Researcher: The target is a C4-type Zn-finger protein from Halomonas: MREAPIRPRIPCPHCGTNMRIRKSQGLTPVYREAVFECRNENCGWRAKASIEFTHTIAPSDHPNPTVRLPLVPRLRELALSQAAANA

The starting design is a 92-residue minibinder: HNFYNMSVREWLAAGKELAAEGREAIRLARASGLTALADLIRDSLEDLIKELRKVRDAHRAGTATANEAYNVVFTYAFNLHGLIGDYEDAVQ

Here is the predicted structure of the unmutated complex.
Amino acid sequence: MREAPIRPRIPCPHCGTNMRIRKSQGLTPVYREAVFECRNENCGWRAKASIEFTHTIAPSDHPNPTVRLPLVPRLRELALSQAAANA
Amino acid sequence: HNFYNMSVREWLAAGKELAAEGREAIRLARASGLTALADLIRDSLEDLIKELRKVRDAHRAGTATANEAYNVVFTYAFNLHGLIGDYEDAVQ
């Protein structure tokens, strides 16, 4: 059985060749912009993309107070239900 | 606020480790006969080293921010690890 780490790849939607990042900039702790470029020179596609964390699925045990994302609805409902049950 | 609570020096150290991964990947790809892929890795590694030097020089001048250093490390970690993945898939 082989085990390899998962590697970050995003295929070009036009030709399937993996993209590279030309430049990127984090604008907040949860939001980054990047310019992607297809590695296939015959395709030549470039695009702006954003990477955004939208919801917390599992809260951090060591929170950074500048990161304030909503809990996903299922976990918010569970947390509210637990608080009501203990009241 | 520092987004990731890491210093410029710590990001530069991460960049050096990434560069070492790139050099090893070039050697492995060439040894496997994957010359075109090795050349892509080398090109990305050269760009990483150039950008790390800019951050280091800015750090020495007192003008670098940790977020600027992270932007370099993020960009080239994506690019190099993606190519390393392409190598790993090709030799599997």
């Amino acid at each position: 059985m082989r085990e390899a780490p998962i590697r970050p790849r995003i295929p070009c939607p036009h030709c399937g060749t993996n993209m590279r990042i030309r430049k990127s900039q984090g604008l907040t702790p949860v939001y980054r912009e990047a310019v992607f470029e297809c590695r296939n020179e015959n395709c030549g596609w470039r695009a702006k993309a954003s990477i955004e964390f939208t919801h917390t699925i599992a809260p951090s045990d060591h929170p950074n107070p500048t990161v304030r994302l909503p809990l996903v609805p299922r976990l918010r409902e569970l947390a509210l239900s637990q608080a009501a049950a203990n009241a | 606020h520092n987004f990731y609570n890491m210093s410029v020096r710590e990001w530069l150290a991460a960049g050096k480790e990434l560069a070492a991964e790139g050099r090893e990947a070039i050697r492995l790809a060439r040894a496997s006969g994957l010359t075109a892929l090795a050349d892509l890795i080398r090109d990305s590694l050269e760009d990483l080293i150039k950008e790390l030097r800019k951050v280091r020089d800015a750090h020495r001048a007192g003008t670098a921010t940790a977020n600027e250093a992270y932007n370099v490390v993020f960009t080239y970690a994506f690019n190099l690890h993606g190519l390393i993945g392409d190598y790993e898939d090709a030799v599997q």

Where do they meet?

Modeller: Mainly along the binder's third helix, which lies across target strands and loops. The site includes the target's nonpolar Pro8, Ile10, Ile21, Phe36 and Ile51, along with Arg7, Arg9, Arg20, Arg32 and Arg39. The structures are computed, so every effect on binding is a prediction, not a measurement.

Researcher: With the starting design as the reference, what does F3V do in the binder's opening loop?

Modeller: It gives a predicted loss. Phe3 rests against the target's Leu27, Thr28 and Pro29, while valine makes no lasting contact, probably because it is too short. Binder Tyr70 gains a hydrogen bond to target Arg32, apparently without compensating.

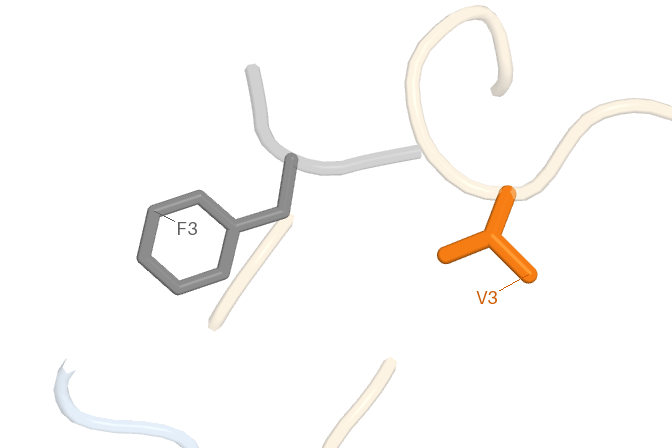
F3V, with the old side chain overlaid in gray and the new one in orange; target residues, otherwise blue, are too distant to appear. These views use one predicted model apiece and draw its polar contacts as dashes; only those that persist from model to model count as bonds in the text.

Researcher: And F74I with D89P, both in helix 3?

Modeller: The calculation strongly disfavors them. Phe74 contacts the target's Ile21, Ser24, Arg32 and Ile51, and Asp89 forms a salt bridge with target Arg9. The variant cannot be placed reliably; lost aromatic packing, lost charge or proline's distortion of the helix could each contribute.

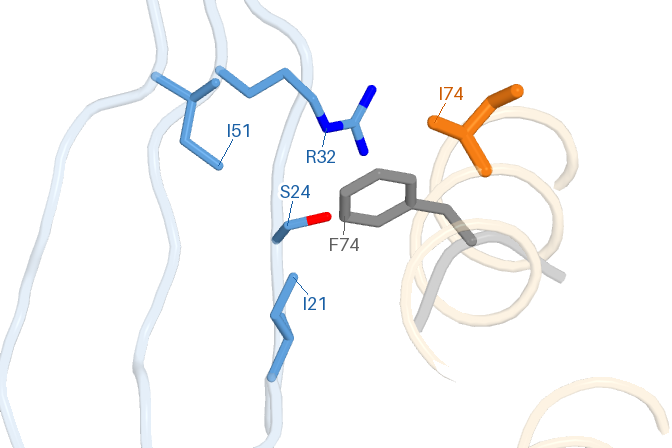
F74I beside target Ile21, Ser24, Arg32 and Ile51.

Researcher: What about F78I in helix 3, with Q92T at the tail?

Modeller: The modelled interaction gets much weaker, and its geometry is uncertain. Phe78 nestles among the target's Pro8, Ile10, Ile21 and Phe36, whereas Gln92 has no stable partner. That makes F78I the likelier cause, though it is not isolated.

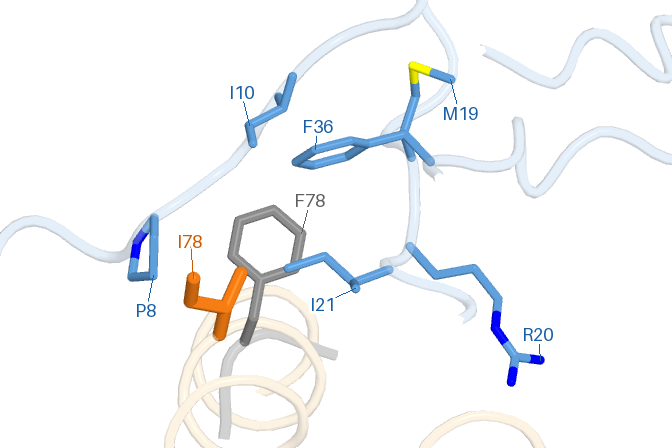
F78I among target Pro8, Ile10, Ile21 and Phe36.

Researcher: And F78D alone?

Modeller: A large predicted loss, with no dependable binding arrangement. Replacing the ring with aspartate would put a charge against that nonpolar patch, which is probably costly.

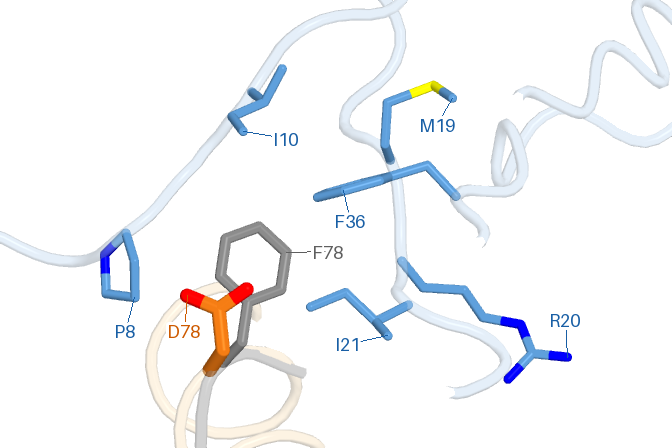
F78D overlaid on the reference pose, near target Pro8, Ile10, Ile21 and Phe36.

Researcher: How does T75Y fare, one turn earlier?

Modeller: It is strongly disfavored by the calculation. Thr75 touches target Ile21 and hydrogen-bonds to Ser24. Tyrosine may be too bulky there, although no trustworthy pose emerges to show it.

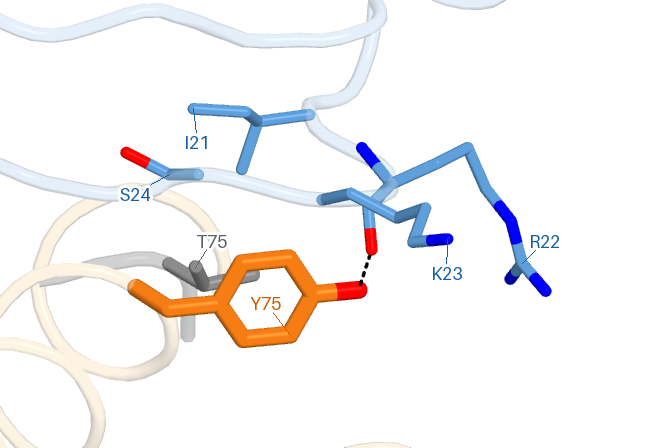
T75Y beside target Ile21, Arg22, Lys23 and Ser24.

Researcher: What about D86Y, further along that helix?

Modeller: The modelled interaction weakens. Asp86 makes a salt bridge with target Arg9 and a hydrogen bond to Asn18. The variant's placement is unresolved, but neutral tyrosine cannot supply that charge pairing.

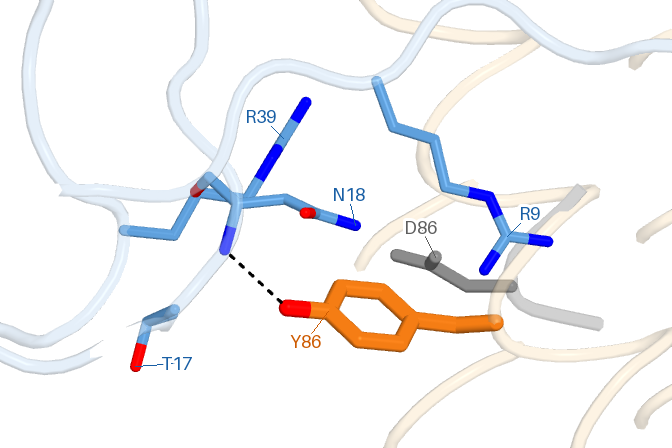
D86Y with target Arg9, Thr17, Asn18 and Arg39.

Researcher: And N79W with G85W, also in helix 3?

Modeller: Together they bring a large predicted loss. Asn79 lies against target Arg20 and Ile21, hydrogen-bonding to the latter's backbone. The backbones of Asn79 and Gly85 also bond to target Arg39 and Arg9, respectively. Either tryptophan might crowd the interface, but the new complex is too uncertain to tell.

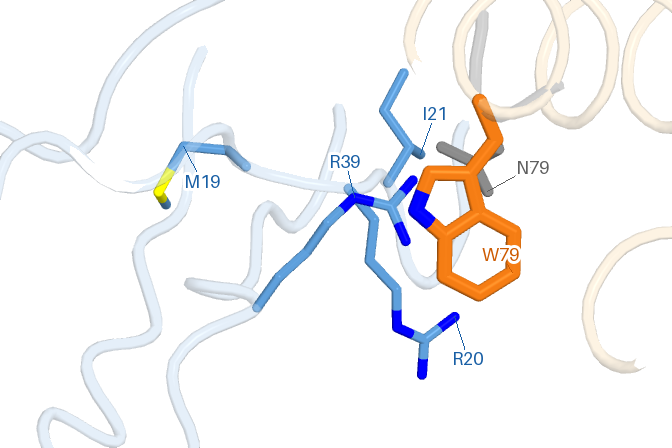
N79W overlaid on the reference pose, near target Met19, Arg20, Ile21 and Arg39.

Researcher: What does I84W do on the same helix?

Modeller: The calculation disfavors it. Ile84 only grazes target Arg7, while tryptophan packs against it. The added contact does not explain the result.

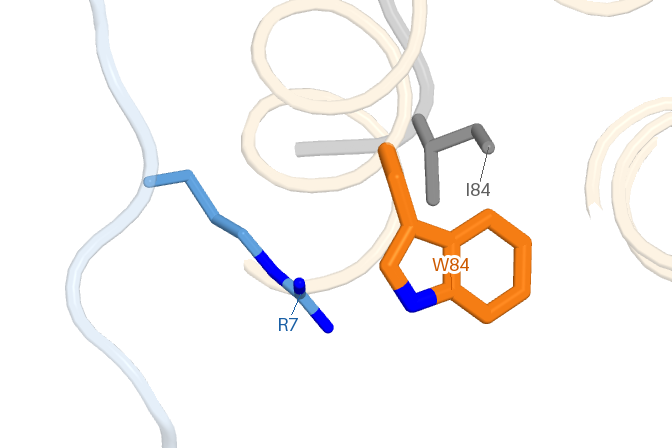
I84W beside target Arg7.

Researcher: And S44E, in helix 2?

Modeller: That is a predicted gain. Ser44 has no lasting target contact, but glutamate forms salt bridges with target Arg20 and Arg39, plausibly thanks to its reach and negative charge. Binder Asn71 also gains contact with target Ser24. This design becomes the reference.

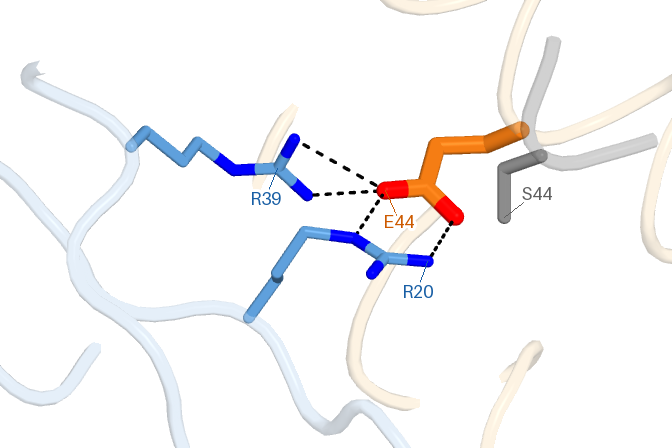
S44E with target Arg20 and Arg39.

Researcher: What about E44D, together with Y70N in helix 3?

Modeller: The modelled interaction gets stronger. Asp44 keeps both salt bridges, and Asn70 hydrogen-bonds to target Arg32 where tyrosine leaned against it. Binder Asp47 gains a salt bridge to target Arg20, Phe74 packing with target Ile51, and Asn79 a backbone hydrogen bond to target Arg39. Neither change can be credited alone, and both enter the reference.

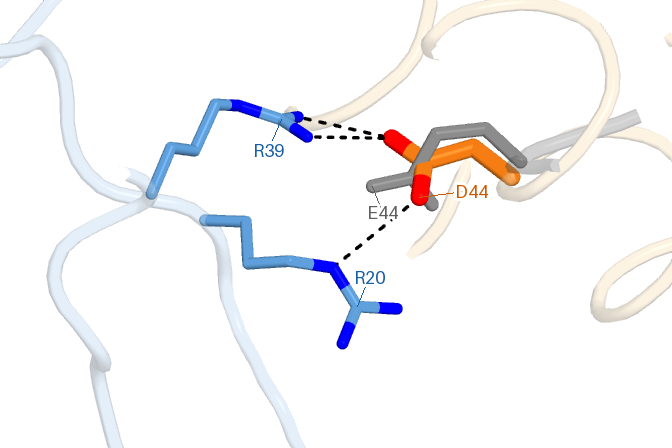
E44D with target Arg20 and Arg39.

Researcher: And Y76I with D89L, in helix 3?

Modeller: They are heavily disfavored by the calculation. Position 76 loses a glancing contact with target Arg20, and Leu89 touches target Arg9 without aspartate's salt bridge. Hydrogen bonds to the target's Arg32 and Ser24 and packing against its Ile51 also disappear, suggesting a wider disturbance.

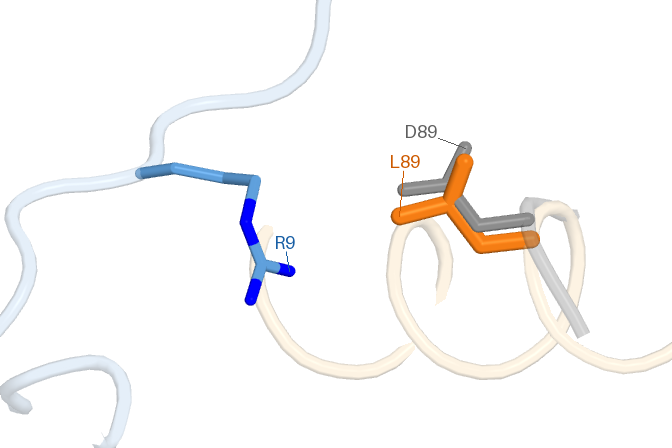
D89L beside target Arg9.

Researcher: What happens with N70Q and its neighbor N71D?

Modeller: The prediction is essentially level, so the reference stays. Gln70 keeps the hydrogen bond to target Arg32. Asp71 turns its own hydrogen bond to that arginine into a salt bridge, while still touching target Ser24 and Gln25 and bonding to the Gly26 backbone.

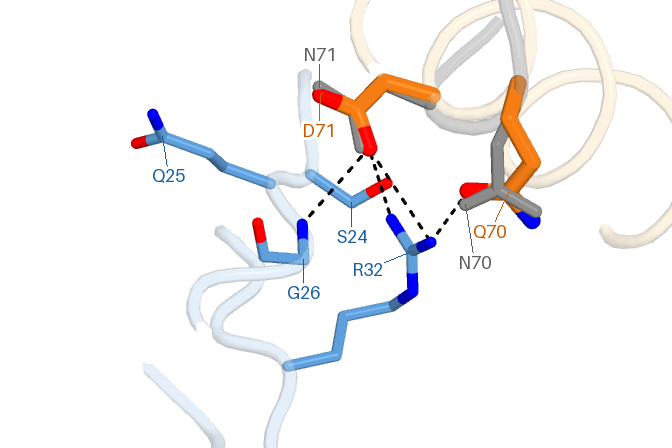
N70Q and N71D with target Ser24, Gln25, Gly26 and Arg32.

Researcher: What about G82D with E88Q, in helix 3?

Modeller: The predicted loss is large. Gly82 only brushes target Pro8 and Arg9, whereas aspartate bonds to target Asn18 and Arg39. Gln88 gives up the salt bridge to target Arg7, which binder Gly85 and Asp89 now engage. Gly85 loses target Arg9, Asp86 loses target Asn18 and Phe74 loses target Ile51, so the new contacts may come at the expense of better ones.

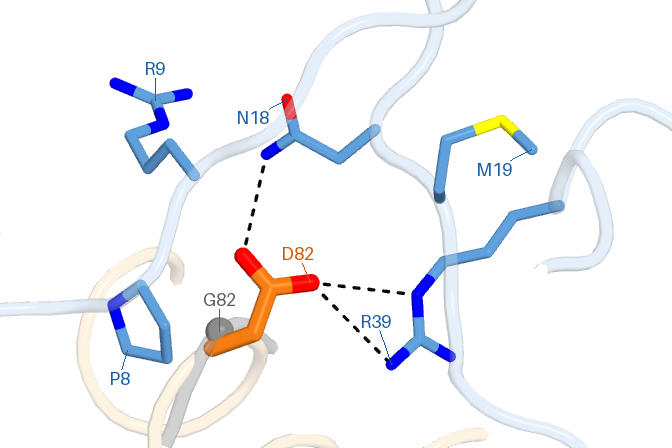
G82D with target Pro8, Arg9, Asn18 and Arg39.

Researcher: And N71D paired with D44E?

Modeller: This pair is favored by the calculation and joins the reference. Asp71 again forms a salt bridge with target Arg32, and Glu44 holds target Arg20 and Arg39, though the binder's Asp47 bridge and Asn79 backbone bond to Arg39 go. Since N71D gives no net gain alongside N70Q, the benefit may depend on the residues at 44 and 70.

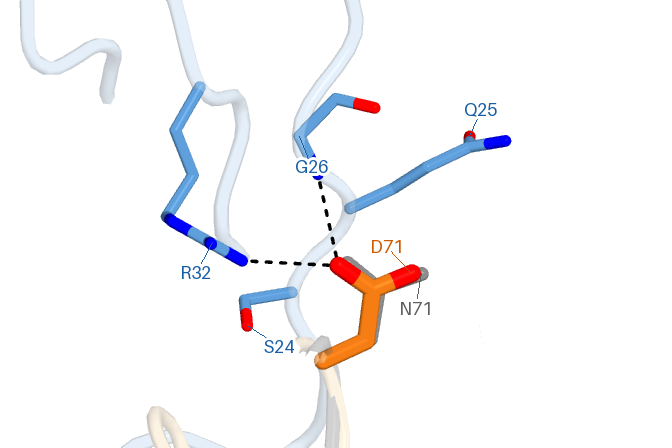
N71D with target Ser24, Gln25, Gly26 and Arg32.

Researcher: How does N79W fare alone?

Modeller: The modelled interaction becomes far weaker. Tryptophan lies against target Arg20 and Arg39 but loses asparagine's hydrogen bond to the Ile21 backbone. Target Arg39 exchanges binder Glu44 and Leu83 for Asp86, and binder Tyr4 gains a bond to target Arg32. A small polar side chain seems to fit this strand edge better.

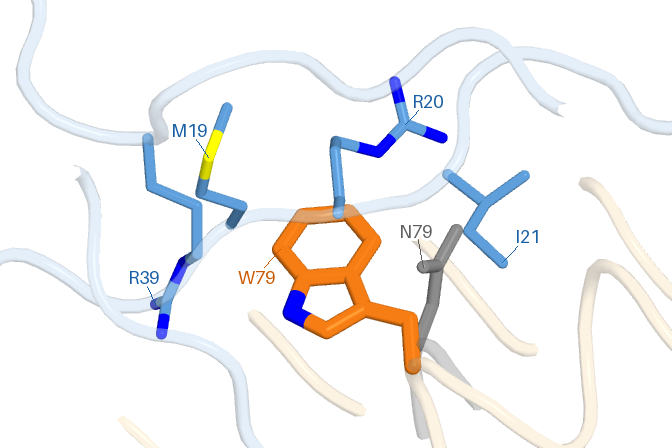
N79W near target Met19, Arg20, Ile21 and Arg39.

Researcher: What does H81Q do, in helix 3?

Modeller: Predicted binding hardly moves, and the reference stays. Glutamine keeps histidine's contact with target Pro8 and adds a hydrogen bond to Arg7, without evident benefit.

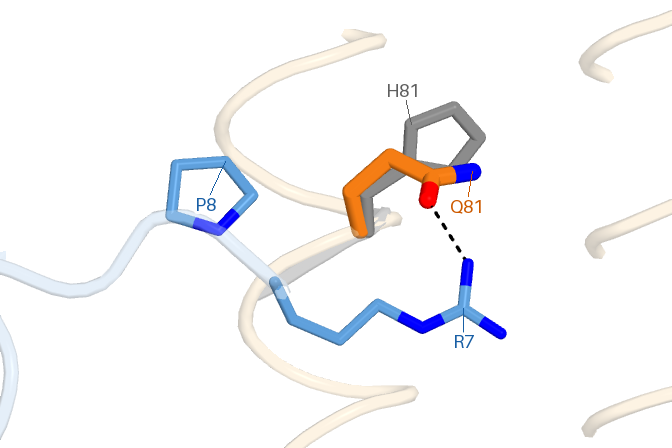
H81Q beside target Arg7 and Pro8.

Researcher: And L83Y with E88W, on that helix?

Modeller: The calculation strongly disfavors them. Tyr83 still touches target Arg39, but Trp88 trades the Arg7 salt bridge for packing near the target's N terminus. Binder Asp86 and Asp89 gain bridges to target Arg39 and Arg7, while Glu44 loses Arg39 and Asp86 loses target Asn18. This rearranged network may be the cost.

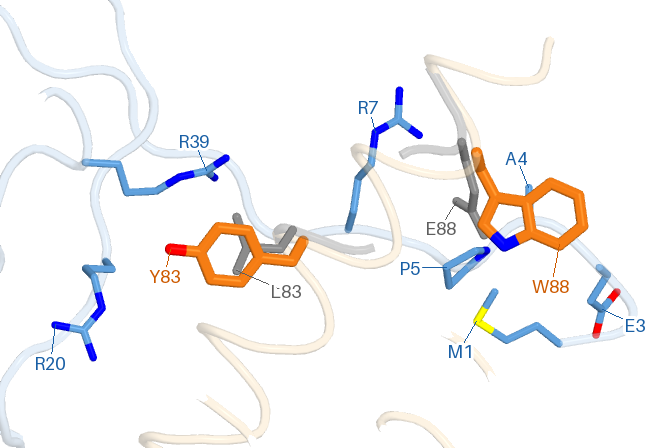
L83Y and E88W with target Met1, Glu3, Ala4, Pro5, Arg7 and Arg39.

Researcher: What about N70W with D86W?

Modeller: A large predicted loss. Trp70 rests on target Arg32 without asparagine's hydrogen bond, and Trp86 loses both target Arg9 and Asn18. This fits the D86Y result, though either change could contribute.

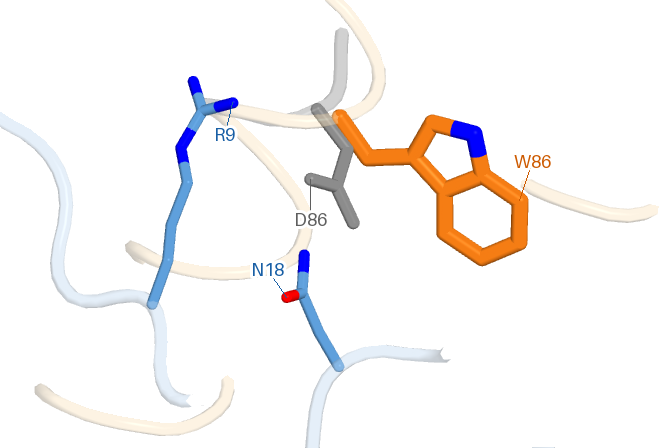
D86W near target Arg9 and Asn18.

Researcher: Which design ranks highest overall?

Modeller: The one carrying S44E, Y70N and N71D, with a confidently modelled interface and a large predicted gain over the start: HNFYNMSVREWLAAGKELAAEGREAIRLARASGLTALADLIRDELEDLIKELRKVRDAHRAGTATANEANDVVFTYAFNLHGLIGDYEDAVQ

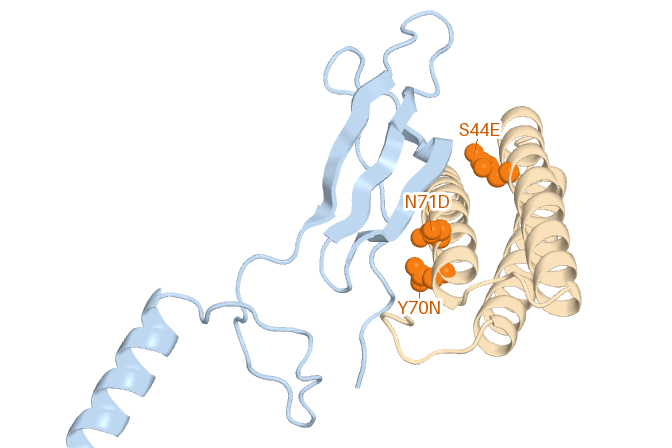
The whole complex, with the target pale blue, the binder pale orange and side chains differing from the start as orange spheres.

Researcher: What does this target want from a binder?

Modeller: The predictions favor an aromatic center with acidic surroundings. Binder Phe74 and Phe78 cover the nonpolar patch around target Ile21, and Phe3 reaches target Leu27 and Pro29. The binder's small polar Asn70, Thr75 and Asn79 supply hydrogen bonds. Binder carboxylates meet the target's arginines: Glu44 with Arg20 and Arg39, Asp71 with Arg32, Asp86 and Asp89 with Arg9, and Glu88 with Arg7. Position 81 accepts histidine or glutamine.

The calculation disfavors designs that shrink those phenylalanines, put aspartate at 78, add bulky aromatics at 75, 79 or 84, or replace the acids at 86, 88 and 89 with neutral residues, though several of these lessons rest on paired changes.